Substitutions in a nanobody modelled against a Nocardia DUF6879 protein

Target, a DUF6879 domain-containing protein from Nocardia (possibly a single domain of it): MEHLTFDNLADAFRTHRRAFHLEVRDDYSGVPGESDRVRRFLAGESQDPAASATWHALMREAVGAGCAVQRVRVITEPHGDYARFSVGTTAANLEAGEDIRWLPRQGAPSDLPEDDWWLFDDALAAFTVFNPDGSVQPGWAATSDPAITAHLALTRDMLWSKAIPHTEYAK

Starting binder, a nanobody of 116 residues: QVQLQESGGGLVQAGGSLRLSCVASGRGSRLPSIVWFRQAPGKERKFVAAILGDLTSYAESVKGRFTISRDNAKNTVHLQMNSLKPEDTAVYYCHSFDIKRFKQYWGKGTQVTVSS

The predicted pose of the binder on its target:
């Protein structure tokens, strides 16, 4: 496994035609800056545009250059606070060009992956790295091993076909 | 641990057919997907076909000639190989990947030889 920095991941968006992300956790409030975003949302306050500016700029660049950026987000129903925030703020990601779909956990496959990962085309996988205590390390553990990426490509296609586009899910 | 066993290889004339099987056994042997690879002498291992539930994928060189299928009751994946060519000669391996544990499983391989 090779380690990727954020700059390495950003280059992957520039050099591939499709980027797919699976997100399986119910709560990402431990990510730097996320707890303040959740607090603002629950209080009825506007989000600070600067909080996501770097990510949205990358997405506009990647999508503008022809990379399809897609996400499946597994979500528990009924929605708790983080889930309401997550659904309620996804429109900004769509405006930046991301295509985001939701997969209710009850309807998810019984062997759903427990890790978050990117797959670029059918070629490069980047996994979120966890510490023994369950916290997330900066960067990603990556591989281009065709044996691994072939399985992820099928998993991506199955999950993408089952997931509900945001505009339908959030009605 | 999961163990994978391939069978069904052999010698066949060009234009012929073979049916390979991959049987998974051992604790936790129900696997969500299986991928077939092949390796010709002195060459790198190459993707052939993959199956996950109803979804299948094929290398361009085998599309229309090979069909992958799964028998869940027997925990077996099959690769039906039709219209075989000498360039299909290789050791064929089945592969499984446990994403949750980040573990790969390889079978020992089965030889396919296609004579002209």

The site centres on a target helix running from P146 to M158, bordered by strand residues W117 and F127 and by loop residues including M1, D111 and D145. All three binder CDRs reach it, as do framework residues F37, F47 and W106. Numbering is sequential along each chain and follows no antibody scheme. Every structure is a model, and every effect on binding comes from calculation rather than experiment. Each mutant is built on and compared with the reference, the best design so far, beginning with the starting nanobody.

The first mutant pairs K100→W with F102→A in CDR3, where K100 lies against target E114 and F102 against target M1 and F127. The pair is predicted to weaken binding greatly. No reliable pose emerges. Losing the ring at 102 or adding bulk at 100 could each be responsible.

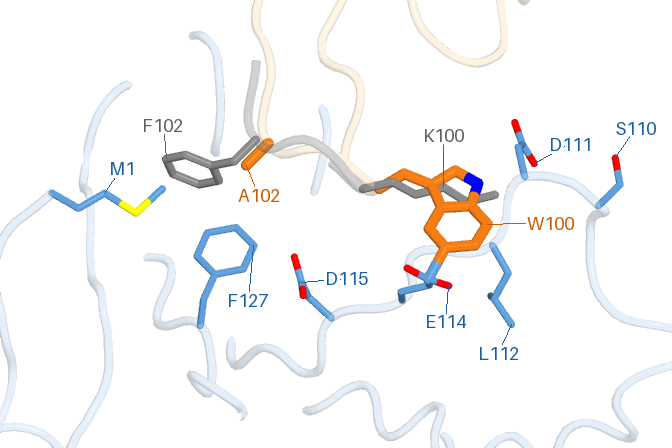
K100→W and F102→A near target M1, E114 and F127, with old side chains gray, new ones orange and target residues blue. Only one of the repeated predictions is pictured each time, with dashes for its possible hydrogen bonds; some don't hold up in repeat predictions, and the text doesn't count them.

H95→R replaces a CDR3 histidine that rests on target A147 and hydrogen-bonds to target H151. Computed binding goes down sharply. The model cannot place this mutant with confidence, perhaps because the longer, charged arginine cannot reproduce the histidine's fit against the helix.

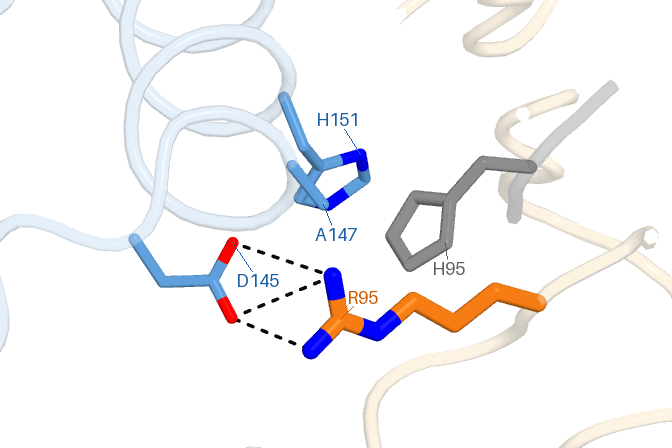
H95→R with target D145, A147 and H151.

In CDR2, S57→L changes a serine that only grazes target L154. The substitution is computed to be favorable, and L57 enters the reference. Leucine brushes target D122, A153 and L154. These contacts are light, but a longer side chain may cover the edge of the helix better.

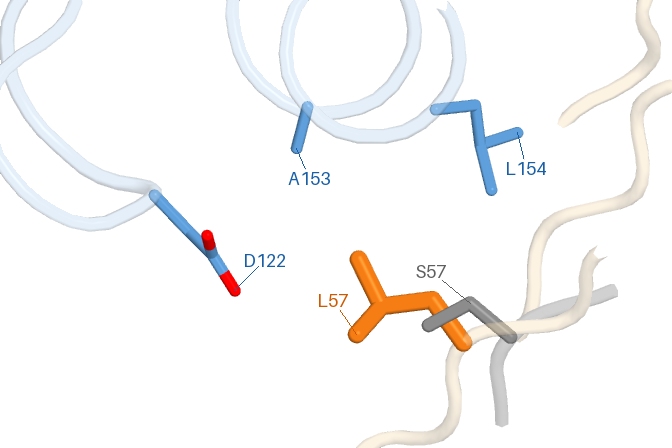
S57→L with target D122, A153 and L154.

Two CDR1 substitutions come together, L31→D and I34→Y. L31 has no consistent contact with the target, and I34 just reaches target H151. Computed binding goes up, and both are carried forward. D31 sits at the fringe of target D111, Y34 still only skims H151, and binder I99 picks up target T155. The contacts do little to explain the gain, which cannot be assigned to either substitution.

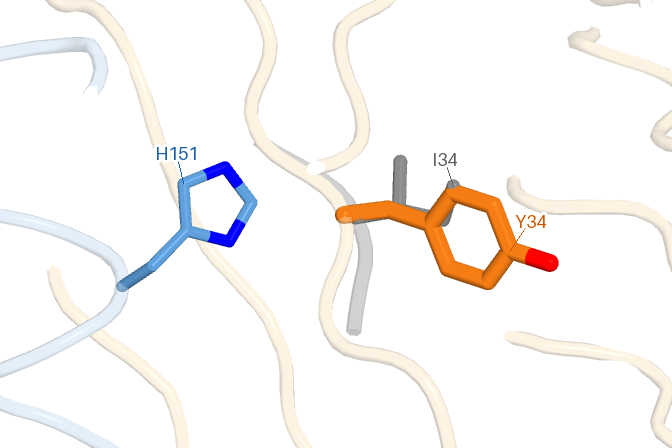
I34→Y with target H151.

R30→Y and S33→I also fall in CDR1. The backbone of R30 hydrogen-bonds to target D111, and S33 hydrogen-bonds to target H151. This mutant is computed to be highly unfavorable. Y30 makes no lasting contact, while I33 presses on target H151 and L154. Binder V35 loses its packing on H151, H95 its hydrogen bond to it, and I99 its contact with target T155, although K100 gains a salt bridge to target E114. Isoleucine probably disturbs the polar arrangement around H151, but Y30 may share the blame.

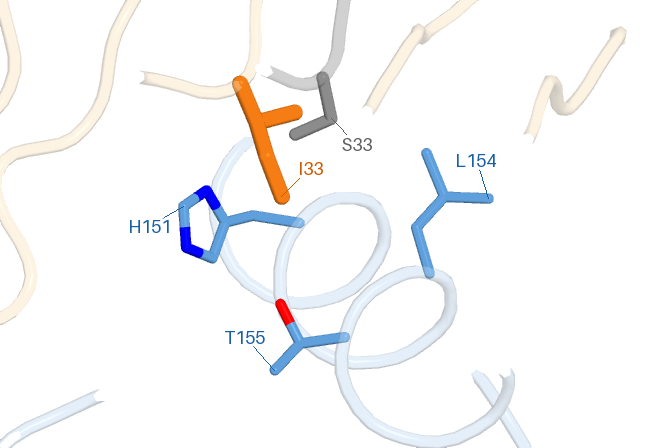
S33→I with target H151, L154 and T155.

A50→E alters a CDR2 alanine seated against target L154. A large weakening of binding is predicted. E50 still meets L154, but binder L55 and I99 lose target D157 and T155 respectively, and new contacts from binder Q104 to target D145 and I148 do not compensate. A larger, charged group likely fits poorly against this hydrophobic part of the helix.

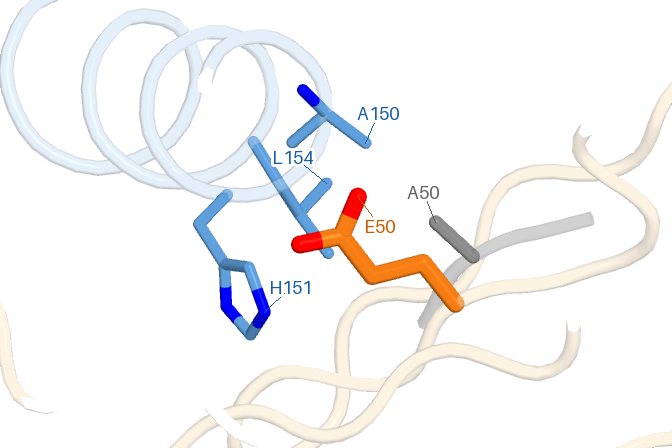
A50→E with target A150, H151 and L154.

L57→K returns to the leucine that lightly touches target D122, A150, A153 and L154. It is predicted to strengthen binding, so the reference now carries K57. Lysine packs against A153 and L154 and forms a salt bridge with target D157, while binder I99 trades target T155 for W117. Its hydrocarbon stem and charged tip seem to suit a spot where nonpolar surface adjoins an acid, enough to outweigh the nearby positive charge of target R156.

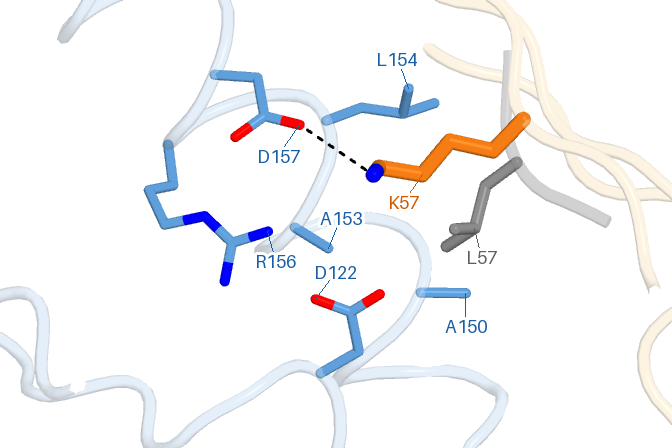
L57→K with target D122, A150, A153, L154, R156 and D157.

The next mutant combines L52→I in CDR2 with F97→N in CDR3. L52 lies on target L154 and M158, and F97 on target I148 and H151. Computed binding falls steeply, and no dependable pose is found. Removing the aromatic ring is a plausible cause, though isoleucine's branching near the backbone could also spoil the fit.

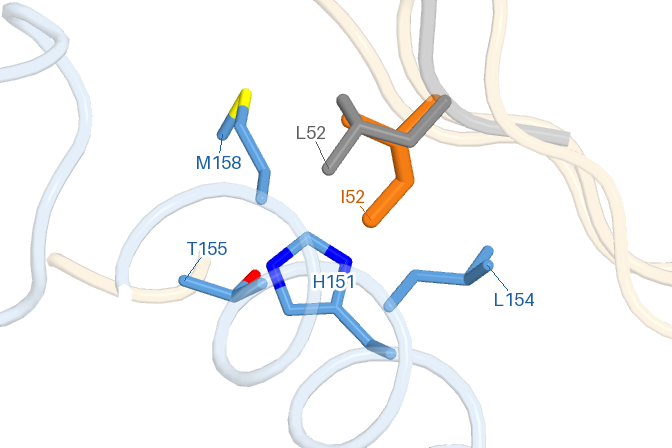
L52→I with target H151, L154, T155 and M158.

H95→R is now made in the reference containing D31, Y34 and K57, where the histidine still contacts target A147 and hydrogen-bonds to target H151. The substitution is computed to be unfavorable. This time there is a pose: R95 keeps A147 and forms a salt bridge with target D145, but makes no hydrogen bond to H151. Binder V35 shifts from target A150 and H151 to A147, F47 loses A150, and D31 approaches the like charge of target D111. The salt bridge apparently does not repay the disturbed fit along the helix.

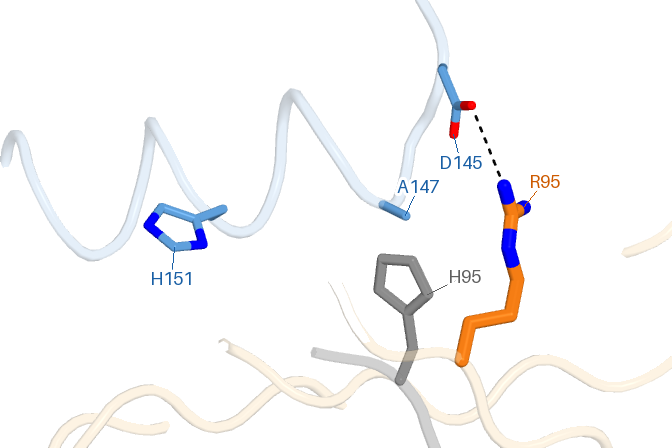
H95→R with target D145, A147 and H151.

A50→W is paired with Q104→L, changing the alanine on target L154 and a CDR3 glutamine on target I148. Together they are predicted to weaken binding severely. The complex has no trustworthy pose. Tryptophan may simply be too large for the space at 50, although the effect of L104 is not isolated.

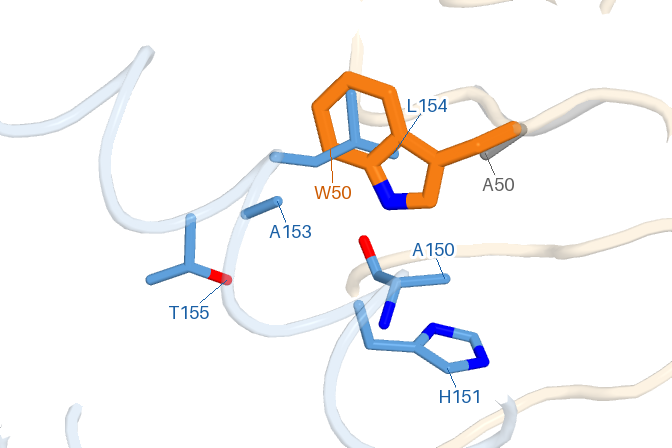
A50→W, laid onto the earlier design's pose, with target A150, H151, A153, L154 and T155.

A50→I and K57→R both affect CDR2 residues that pack against target L154, with K57 also meeting target A153 and pairing with target D157. Computed binding goes down. I50 stays on L154, and R57 keeps the salt bridge and the proximity to target R156 but loses lysine's packing. Binder L55 moves from D157 toward L154, and V35 loses target A150. Either crowding at 50 or poorer packing at 57 would account for the result.

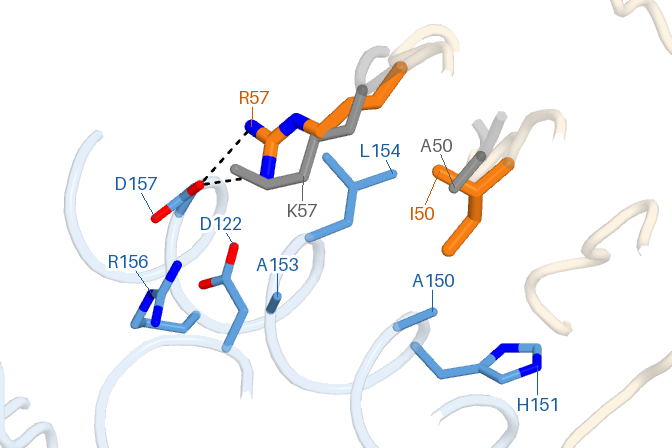
K57→R and A50→I with target D122, A150, H151, A153, L154, R156 and D157.

S33→K and I51→S replace the serine hydrogen-bonded to target H151 and a CDR2 isoleucine in marginal contact with target L154. The combination is computed to be strongly unfavorable. K33 reaches target D111 for a salt bridge and lies on target T155, S51 remains marginal, and binder F97 gains a backbone hydrogen bond to H151. However, binder A50 and K57 both lose L154, and the K57 bridge to target D157 breaks. The long lysine may displace the helix, or the loss of I51 may loosen CDR2.

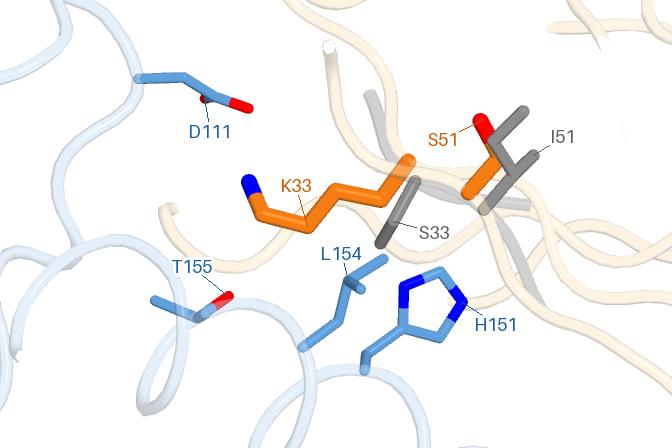
S33→K and I51→S with target D111, H151, L154 and T155.

S96→T modifies a CDR3 serine that scarcely meets target H151. Computed binding is essentially unchanged, and the reference keeps S96. Threonine is just as peripheral, so its extra methyl group probably has little to act on. A backbone hydrogen bond from binder R30 to target D111 appears without evident benefit.

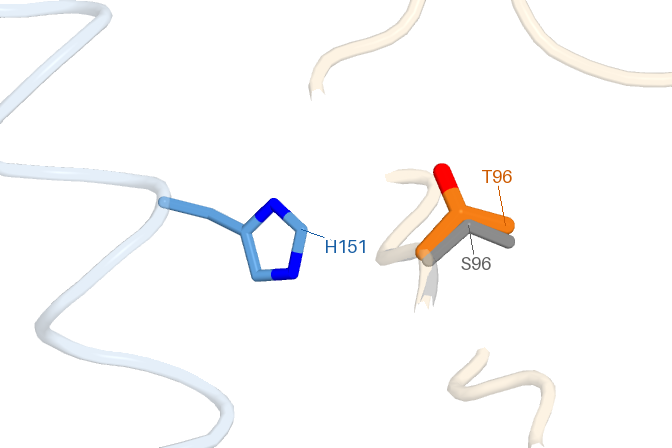
S96→T with target H151.

D31→L restores the starting residue at a position that grazes target D111, while F102→N replaces the ring lying on target M1, F127 and I148. The predicted loss of binding is large. Neither new residue holds a steady contact, and binder K57 loses both target L154 and its bridge to D157, despite added packing by binder P32, I99 and K100. Both mutants lacking F102 fare badly, which suggests that the ring anchors CDR3 on a hydrophobic patch, but each carries a second substitution.

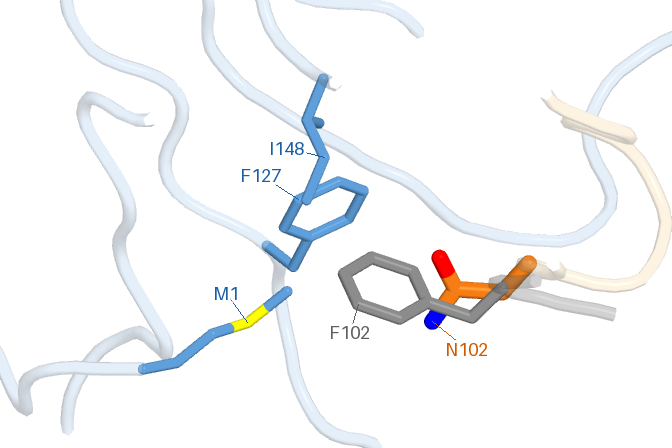
F102→N with target M1, F127 and I148.

R30→N changes a CDR1 arginine that, in this reference, only brushes target S110 and D111. Predicted binding stays about level, and R30 is retained. N30 hydrogen-bonds to S110 and, through its backbone, to D111. Such bonds at the rim may gain little over the bonds to water that they replace.

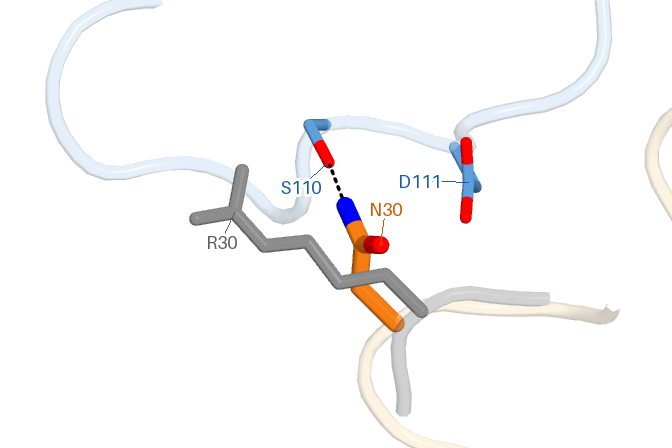
R30→N with target S110 and D111.

The best design differs from the start by L31→D, I34→Y and S57→K. It is predicted to bind far more strongly, with a confidently modelled interface.

Final sequence: QVQLQESGGGLVQAGGSLRLSCVASGRGSRDPSYVWFRQAPGKERKFVAAILGDLTKYAESVKGRFTISRDNAKNTVHLQMNSLKPEDTAVYYCHSFDIKRFKQYWGKGTQVTVSS

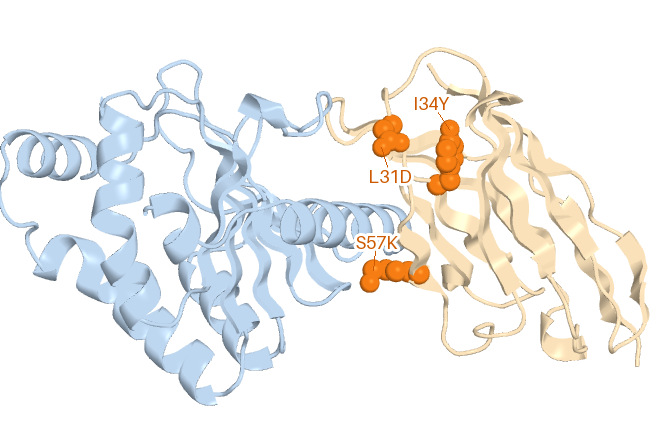
The whole final complex, with the target pale blue, the binder pale orange and side chains that differ from the start as orange spheres.

For this target, the predictions favor a close, largely hydrophobic fit along the helix, with a few well-placed polar groups. Binder V35, F37, F47 and W106 cover its beginning, from target P146 to H151, though none is varied here. Binder L52 and L55 cover the far end, around target L154 to M158. In CDR3, aromatic F97 and F102 meet target I148, with F102 extending to target M1 and F127, and I99 fills in against target P113, W117 and L152. The evidence for keeping L52, F97 and F102 comes only from double mutants.

Target H151 appears best served by compact hydrogen-bonding partners, binder S33 and H95. Alanine is favored at binder position 50, against target L154, and lysine at 57, where it both packs and pairs with target D157. Binder D31 and Y34 are favored as a pair for unclear reasons, while positions 30 and 96 tolerate N and T without gain. The predictions argue against larger side chains at 33 and 50, arginine at 95, removal of the CDR3 phenylalanines, and new salt bridges that come at the expense of packing on the helix.